Maturing an antibody Fv against a phage head-tail adaptor, step by step

The target was a phage head-tail adaptor from Streptomyces, possibly one domain of it. Such proteins help join a phage's head to its tail. The binder was an antibody Fv, with heavy chain HC and light chain LC, and residues are numbered sequentially along each chain. Every structure here is a computed model, and every verdict on binding was derived from such models, not from a measurement.

Target sequence: MLLLPTDDVTILTRPEATRDRQNNRVVDWSDAERTTYRARVQFLSSTETEQQGDQVITDLEVFLPPEAVVTAVDQAEVDGVTYRVHGKPQVQRGAGPIAQLDHMRIVLREVTG

Starting binder sequence: VH: EVQLQESGPSLVKPSQTLSLTCSVTGDDIIDGQWSWIRKFPGNKLEYMGYIDYDGDKYYHPSLKSRISITRDTSKNQHYLQLSSVTTEDTATYYCANFDLDYWGEGTLVTVSA VL: DIVLTQSPATLSVTPGDSVSLSCRASQSVYNNLHWYQQKSHESPRLLIKYVNTLHSGIPSRFSGSGSGTDFTLSINSVETEDFGMYFCQQDAGDPDTFGGGTKLEIK

Here is the predicted structure of the unmutated complex.
Amino acid sequence: MLLLPTDDVTILTRPEATRDRQNNRVVDWSDAERTTYRARVQFLSSTETEQQGDQVITDLEVFLPPEAVVTAVDQAEVDGVTYRVHGKPQVQRGAGPIAQLDHMRIVLREVTG
Amino acid sequence: EVQLQESGPSLVKPSQTLSLTCSVTGDDIIDGQWSWIRKFPGNKLEYMGYIDYDGDKYYHPSLKSRISITRDTSKNQHYLQLSSVTTEDTATYYCANFDLDYWGEGTLVTVSA
Amino acid sequence: DIVLTQSPATLSVTPGDSVSLSCRASQSVYNNLHWYQQKSHESPRLLIKYVNTLHSGIPSRFSGSGSGTDFTLSINSVETEDFGMYFCQQDAGDPDTFGGGTKLEIK
Repeated sequence: MLLLPTDDVTILTRPEATRDRQNNRVVDWSDAERTTYRARVQFLSSTETEQQGDQVITDLEVFLPPEAVVTAVDQAEVDGVTYRVHGKPQVQRGAGPIAQLDHMRIVLREVTG
Repeated sequence: EVQLQESGPSLVKPSQTLSLTCSVTGDDIIDGQWSWIRKFPGNKLEYMGYIDYDGDKYYHPSLKSRISITRDTSKNQHYLQLSSVTTEDTATYYCANFDLDYWGEGTLVTVSA
Repeated sequence: DIVLTQSPATLSVTPGDSVSLSCRASQSVYNNLHWYQQKSHESPRLLIKYVNTLHSGIPSRFSGSGSGTDFTLSINSVETEDFGMYFCQQDAGDPDTFGGGTKLEIK
């Protein structure tokens, strides 16, 4: 049973890079294709997601429909906050006899800066 | 204009460590995500793993005990190390970006006594 | 591992023919199925992402279709530059896997 059906997660598909005047690759995220999914969002423990000095980082675990198109180079928006996809998106197979229990599982890390 | 070039030895003896370098021009690797793929004799392709912009890594489960993917952003290079090689590791090795739309030329590595 | 089975292993055609290459997955990969071309002495080249999205710069004679476990790459009016190997790849499950390839060759 989906516990948080009211969560909306918008995937920002990484746009094709262009070149600036110094010939650097530039990705303009304002050009990103946006696709909103109804999803379940959970907080992950920061001690299990990263160890880096004294900094504690909190990630989100997100379960999208299994047909969702999302890659490790995409971004996501949840409640107005922008995240980067962290790690590899994977279809997580359900325990039941039917495919409707499957989800696309992603981890989101807040974009710092 | 993004270009990738593999370099390293073409012959490695069994039990040694295979070490390859991917040199990237036309993009800054600190902002990218970079993969290694190999093609065995008989046209079998295997995705080996990646390193992402945070320096986080994913490795194919069958290689996890023997593989290391690292980077040096000051040299704009990323590296593959595969330890304890056998003749079954003979393949053409490619570096590529995460999306697999830019590939290096490939380098044949033969593992032979 | 999710096994991708491509058929036929070899397809011999005359330029101008239209062809279809099959890729079957051992379990559903949803939309996470992609197609690559590799010509002799070249690196793989992305053709199609996510079943049916034509990659930038790829001629419109290439198209993809399918869902779930059964996928098809179609080439409408094969040109001489199209001969070579074609691979499907999935990234729905861990690990990513490739099909065994179909060789498209001149009759």

In the starting model, HC lay along a basic stretch of the target. HC Asp27 paired with target Arg25, HC Asp54 with Arg84 and Arg109, and HC Tyr50 bonded to the backbone of Lys88. LC covered the neighboring surface: LC Tyr30 sat among Pro66, Glu67, Val91 and Asp102, while LC Asp96 formed a salt bridge with Lys88. Each step below mutated the parent, meaning the best design so far. A mutation was kept only if the prediction improved.

Step 1. The mutation was LC tyrosine 30 to alanine, in CDR-L1. In the parent, Tyr30 packed against target Pro66, Glu67, Val91 and Asp102, and hydrogen-bonded to Asp102. According to the prediction, this mutation made the binder far worse at holding the target, so the parent stayed. The model gave no reliable placement for the variant, so its contacts cannot be read. Alanine has neither the ring nor the hydroxyl of tyrosine, which probably mattered.

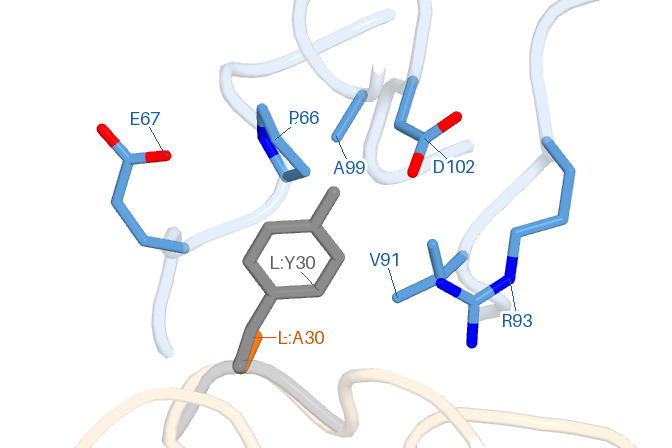
LC tyrosine 30 to alanine, with the old side chain in gray, the new one in orange and target residues Pro66, Glu67, Val91 and Asp102 among those in blue. Only one of the repeated predictions is pictured each time, with dashes for its possible hydrogen bonds; the discussion ignores those that don't recur across predictions.

Step 2. At the same position, the mutation was LC tyrosine 30 to methionine, replacing the same packing and the same bond to Asp102. The model suggested that it left affinity for the target lower than before, and the parent stayed. The binder settled in a different pose, where Met30 packed on target Gln90. Methionine is sizeable and greasy but has no aromatic ring or hydroxyl, so it likely could not stand in for tyrosine.

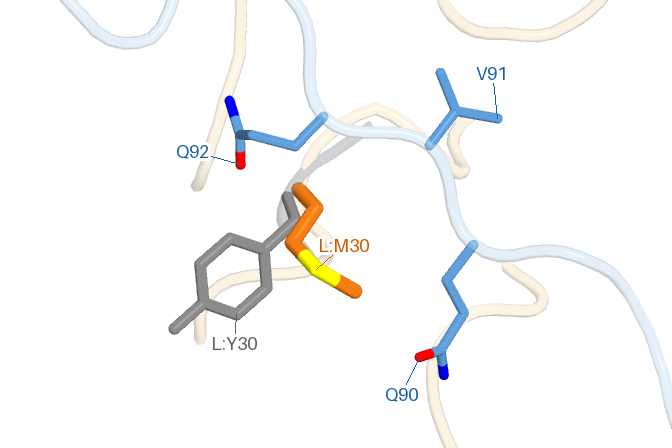
LC tyrosine 30 to methionine, shown with target residues Gln90, Val91 and Gln92.

Step 3. Next came LC tyrosine 30 to glycine, which removed the side chain and everything it touched. Computationally, the binder carrying it bound far less favorably than the parent, which was retained. Again no trustworthy pose emerged. The likely reason is the simplest one: glycine has no side chain to fill the space.

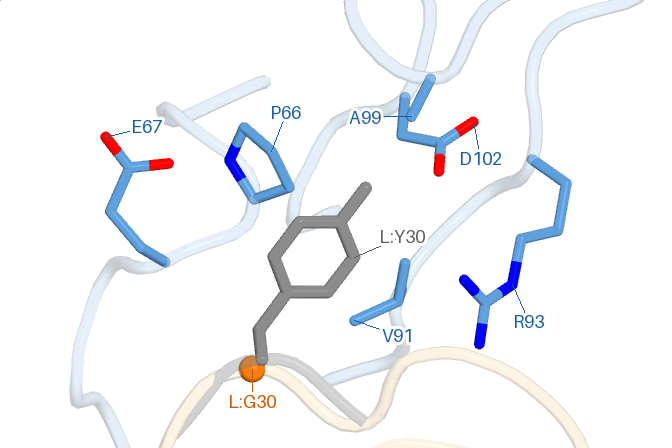
LC tyrosine 30 to glycine, shown with target residues including Pro66, Glu67, Val91 and Asp102.

Step 4. The mutation was LC aspartate 94 to asparagine, in CDR-L3, where Asp94 packed on target Gln90. In comparison to the parent, the variant showed essentially no change in predicted affinity, and the parent stayed. Asn94 still packed on Gln90, though HC Asp56 lost its hydrogen bond to, and packing on, His86. Asparagine is close to aspartate in size, so the negative charge was probably not important here.

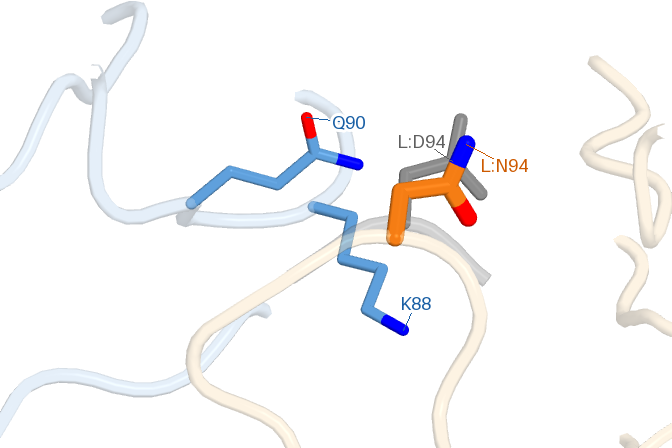
LC aspartate 94 to asparagine, shown with target residues Lys88 and Gln90.

Step 5. The mutation was LC aspartate 91 to serine, also in CDR-L3. Asp91 came only marginally near target Lys88 and Pro89. Binding-wise, the variant was predicted to be improved, and it became the new parent. The backbone of Ser91 now hydrogen-bonded to Lys88, and LC Asn31 packed on Glu67, while HC Asp54 lost its salt bridge with Arg109. The smaller side chain may have made that backbone contact easier, but this is only an inference.

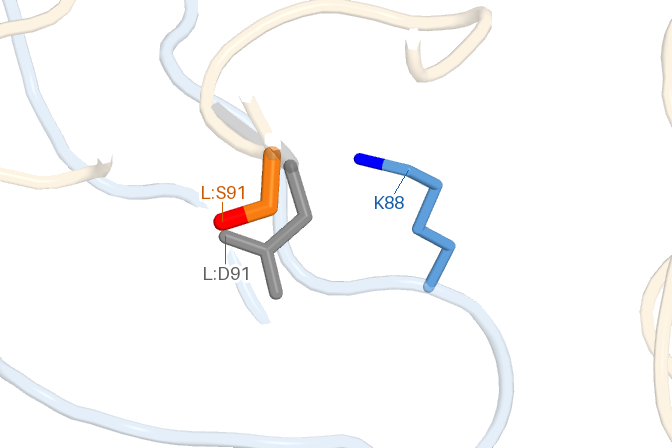
LC aspartate 91 to serine, shown with target residue Lys88.

Step 6. On this parent, the mutation was LC tyrosine 30 to tryptophan. Tyr30 kept its earlier packing and its bond to Asp102, and also hydrogen-bonded to the backbone of target Ala99. With tryptophan introduced, what the model showed was much looser binding, and the parent with Ser91 stayed. No dependable pose was found. Tryptophan is aromatic, but it is bulkier and lacks the hydroxyl, so a ring alone was apparently not enough.

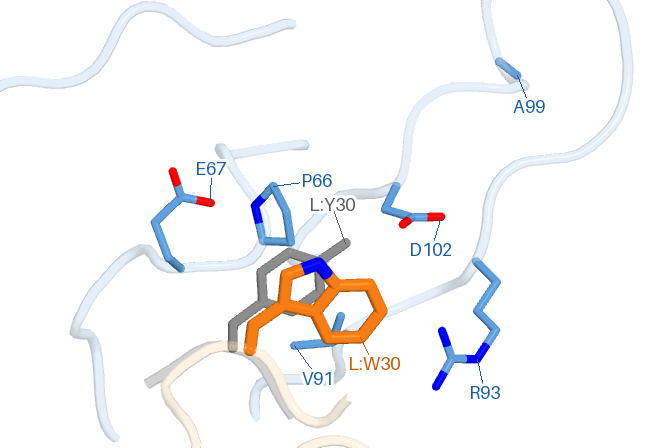
LC tyrosine 30 to tryptophan, shown with target residues including Pro66, Glu67, Ala99 and Asp102.

Step 7. The mutation was LC asparagine 32 to glutamine, in CDR-L1. Asn32 sat close to target Pro66, Ala68, Val91 and Met104 without a firm contact to any of them. According to the prediction, the change made the binder better at holding the target, and it became the new parent. The Gln32 side chain hydrogen-bonded to the backbone of Pro66 and Ala68 and packed on Met104. In exchange, LC Gln27 let go of Arg93, and LC Gly93 lost a backbone bond to Lys88. Glutamine carries the same amide on a longer chain, which probably gave it the reach.

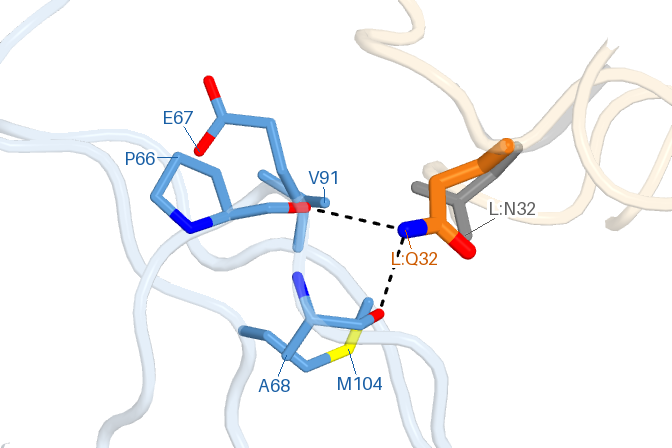
LC asparagine 32 to glutamine, shown with target residues Pro66, Glu67, Ala68, Val91 and Met104.

Step 8. Two mutations came together: LC aspartate 94 to tyrosine and LC aspartate 96 to glycine. Asp94 packed on target Gln90, and Asp96 held a salt bridge with Lys88. The model suggested that the pair left affinity far lower than before, and the parent stayed. Tyr94 still packed on Gln90, but Gly96 held nothing. HC Gln33 and HC Phe98 gained contacts with Ala72, evidently without making up the difference. Losing the charge opposite Lys88 is a plausible cause, though this step could not separate the two mutations.

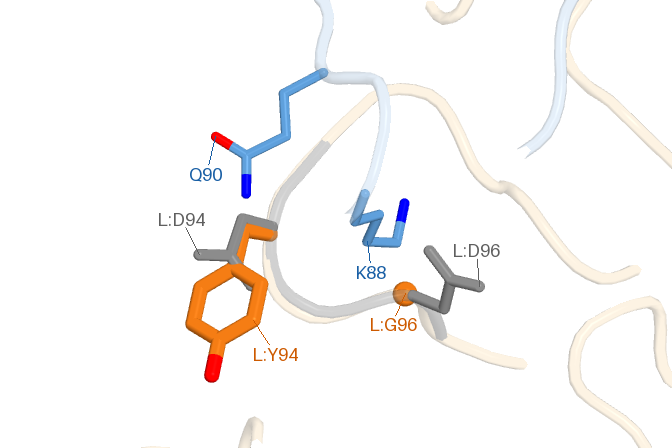
LC aspartate 94 to tyrosine and LC aspartate 96 to glycine, shown with target residues Lys88 and Gln90.

Step 9. The mutation was LC glycine 93 to serine, where Gly93 lay near target Lys88 with no firm contact. Computationally, the variant bound comparably to the parent, which stayed. Ser93 hydrogen-bonded to target Arg93, and the backbone of LC Asp94 bonded to Gln90. The contacts do not explain why these additions brought no predicted gain.

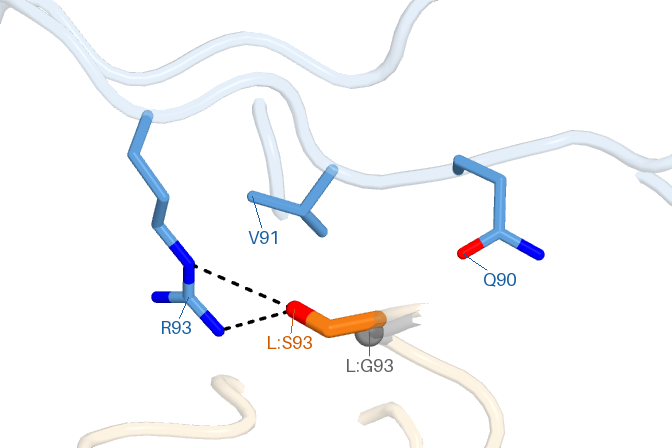
LC glycine 93 to serine, shown with target residues Gln90, Val91 and Arg93.

Step 10. Two mutations were combined: HC aspartate 28 to serine, in CDR-H1, and LC aspartate 94 to glutamine. HC Asp28 had no lasting contact with the target, while LC Asp94 packed on Gln90. In comparison to the parent, the double variant showed roughly no change in predicted affinity, and the parent stayed. HC Ser28 also touched nothing steadily. LC Gln94 kept its packing and added a backbone hydrogen bond to Gln90, and HC Asp54 picked up His86. Neither mutation can be judged alone from this result.

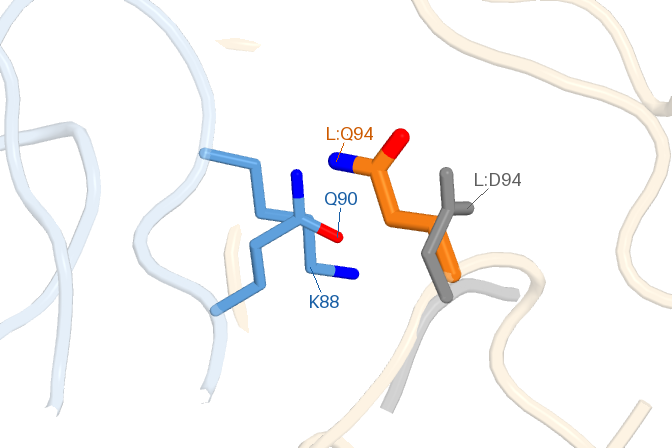
LC aspartate 94 to glutamine, from the pair with HC aspartate 28 to serine, shown with target residues Lys88 and Gln90.

Step 11. The mutation was HC tyrosine 50 to leucine, in CDR-H2. Tyr50 hydrogen-bonded to the backbone of target Gly87 and Lys88 and packed on Lys88. Binding-wise, the variant was predicted to be impaired, and the parent stayed. Leu50 only grazed Lys88, and new contacts from HC Gln33 and HC Phe98 to Ala72 did not compensate. Leucine's side chain cannot hydrogen-bond, which likely accounts for part of the loss.

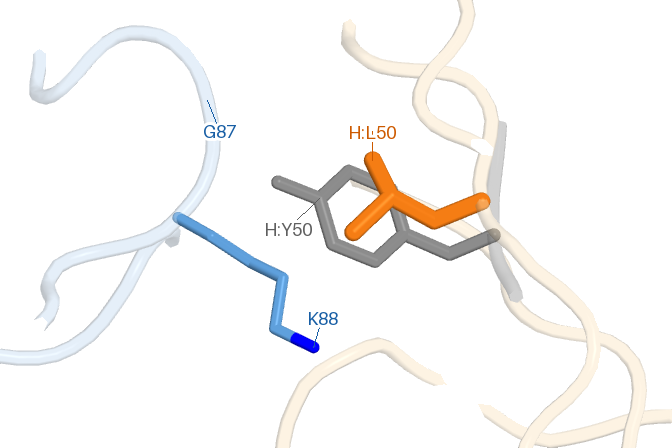
HC tyrosine 50 to leucine, shown with target residues Gly87 and Lys88.

Step 12. The mutation was LC tyrosine 30 to glutamate, at the site that packed on Pro66, Glu67, Val91 and Asp102 and bonded to Asp102. With glutamate introduced, what the model showed was far looser binding, and the parent stayed. No believable pose resulted. A negative charge beside the target's own Glu67 and Asp102 was probably unwelcome, on top of the lost ring.

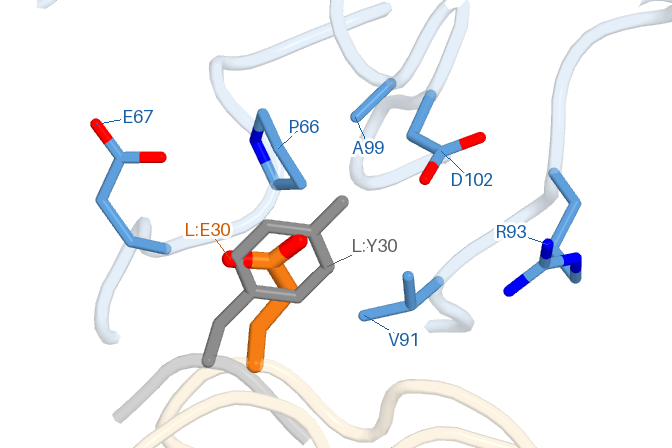
LC tyrosine 30 to glutamate, shown with target residues including Pro66, Glu67, Val91 and Asp102.

Step 13. The mutation was LC aspartate 96 to serine, tested alone, replacing the salt bridge with target Lys88. According to the prediction, it made the binder far worse at holding the target, and the parent stayed. Ser96 made no steady contact. LC Gln32 also lost its packing on Met104, while HC Tyr53 gained Val73. Serine is uncharged and cannot form a salt bridge with lysine, the likeliest reason for the drop.

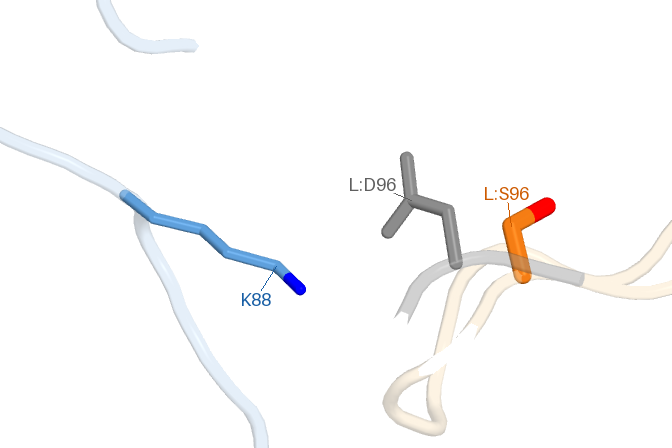
LC aspartate 96 to serine, shown with target residue Lys88.

Step 14. The mutation was HC aspartate 31 to glutamate, in CDR-H1, where Asp31 only skirted target Arg14. The model suggested that it left affinity about where it was, and the parent stayed. Glu31 skirted Arg14 in the same way, although HC Phe98 lost its packing on Val73. Both side chains are negatively charged, so little difference is unsurprising.

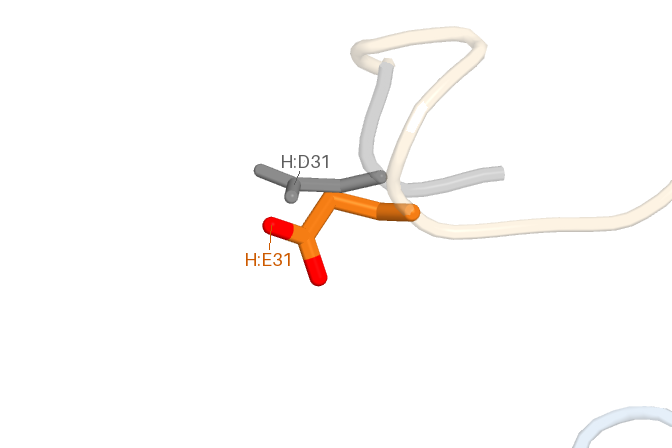
HC aspartate 31 to glutamate, with no target residue close enough to be drawn.

Step 15. Two mutations came together: HC aspartate 56 to serine, in CDR-H2, and LC asparagine 31 to proline, in CDR-L1. HC Asp56 hydrogen-bonded to and packed on target His86. LC Asn31 packed on Glu67 and bonded to its backbone. Computationally, the double variant bound far less favorably than the parent, which stayed. HC Ser56 made only slight contact, and LC Pro31 kept the packing but not the hydrogen bond. HC Tyr50 also lost Lys88, and LC Tyr30 lost Pro66. Proline's side chain cannot hydrogen-bond, but the blame cannot be divided between the two mutations.

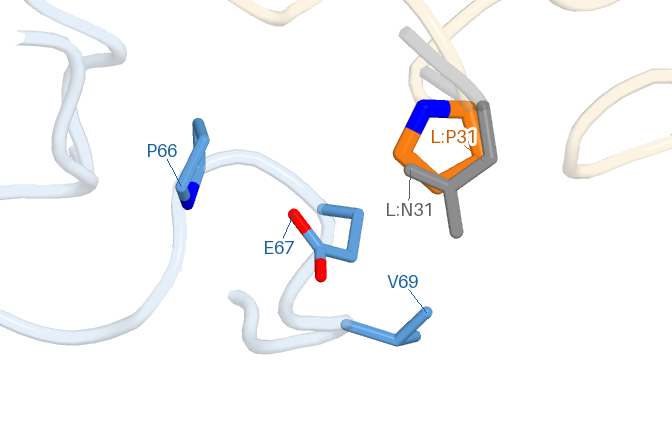
LC asparagine 31 to proline, from the pair with HC aspartate 56 to serine, shown with target residues Pro66, Glu67 and Val69.

Step 16. The mutation was LC aspartate 94 to glutamine, this time alone, at the residue packing on target Gln90. In comparison to the parent, the variant showed about the same predicted affinity, and the parent stayed. Gln94 packed on both Lys88 and Gln90, and HC Asp54 gained His86. As with asparagine, an uncharged polar side chain seemed to be tolerated here.

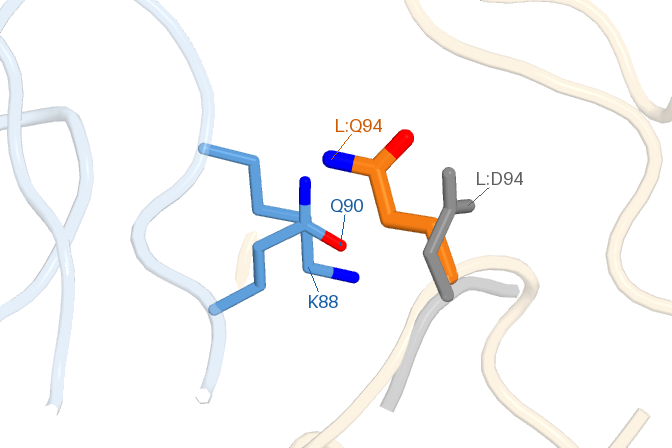
LC aspartate 94 to glutamine, shown with target residues Lys88 and Gln90.

Step 17. Two mutations were paired: HC aspartate 56 to glycine and LC aspartate 94 to arginine. HC Asp56 contacted target His86, and LC Asp94 packed on Gln90. Binding-wise, the double variant was predicted to be impaired, and the parent stayed. HC Gly56 touched nothing, and HC Asp54 lost its salt bridge with Arg84. LC Arg94 bonded to Gln90 and to the backbone of Lys88. Arginine placed a positive charge near Lys88, a possible drawback, but the two effects remain entangled.

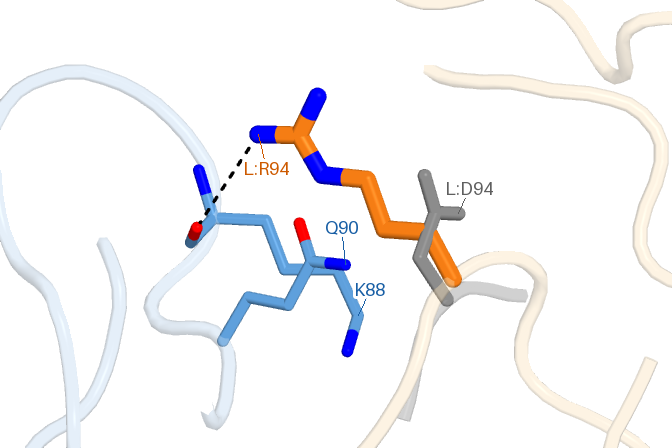
LC aspartate 94 to arginine, from the pair with HC aspartate 56 to glycine, shown with target residues Lys88 and Gln90.

Step 18. Two mutations were made together: HC aspartate 56 to glutamine and HC phenylalanine 98 to leucine, in CDR-H3. Asp56 bonded to and packed on target His86, while Phe98 packed on Arg14 and Val73. With both introduced, what the model showed was tighter binding, and the pair became the new parent. Gln56 only approached His86, and Leu98 had no steady contact. HC Gln33 now packed on Ala72 and Lys88, and HC Asp54 bonded to His86, though HC Tyr50 lost its bond to the Lys88 backbone. These contacts do not clearly explain the gain, and neither mutation can claim it.

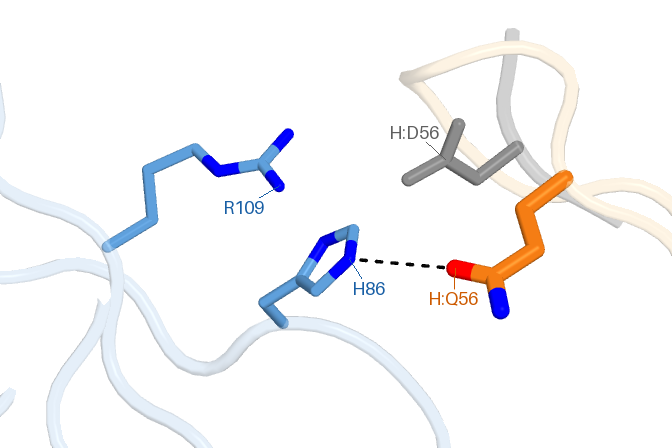
HC aspartate 56 to glutamine, from the pair with HC phenylalanine 98 to leucine, shown with target residues His86 and Arg109.

That parent was the best design overall, predicted to bind far better than the start. It carried LC Ser91, LC Gln32, HC Gln56 and HC Leu98.

Final binder sequence: VH: EVQLQESGPSLVKPSQTLSLTCSVTGDDIIDGQWSWIRKFPGNKLEYMGYIDYDGQKYYHPSLKSRISITRDTSKNQHYLQLSSVTTEDTATYYCANLDLDYWGEGTLVTVSA VL: DIVLTQSPATLSVTPGDSVSLSCRASQSVYNQLHWYQQKSHESPRLLIKYVNTLHSGIPSRFSGSGSGTDFTLSINSVETEDFGMYFCQQSAGDPDTFGGGTKLEIK

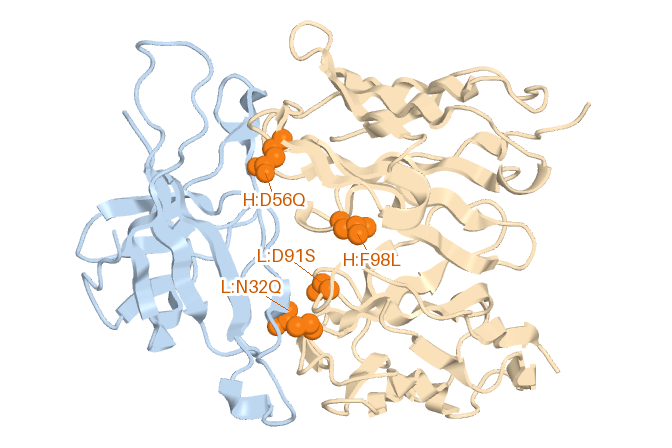
The whole final complex, with the target in pale blue, the binder in pale orange and the side chains that differ from the start as orange spheres.

What does this target want from a binder? The predictions favor tyrosine at LC 30, set among Pro66, Glu67, Val91 and Asp102. Small, greasy, acidic and larger aromatic replacements all lost ground there. They favor an acidic residue at LC 96 to pair with Lys88, since serine alone was costly. They favor tyrosine over leucine at HC 50, beside Lys88, and glutamine at LC 32, long enough to reach the backbone of Pro66 and Ala68. Serine at LC 91 also helped.

Other positions were more forgiving. LC 94 accepted asparagine or glutamine, LC 93 accepted serine, and HC 31 accepted glutamate, all without clear gain. HC 56 remains uncertain: serine and glycine appeared in losing pairs and glutamine in a winning one, never alone. Proline at LC 31 is also suspect but untested by itself. In the final model, HC Asp27, Asp31 and Asp54 paired with Arg25, Arg14 and Arg109, which suggests keeping acidic side chains opposite the target's basic ones. Above all, the predictions advise against disturbing LC Tyr30 or removing the charge at LC Asp96.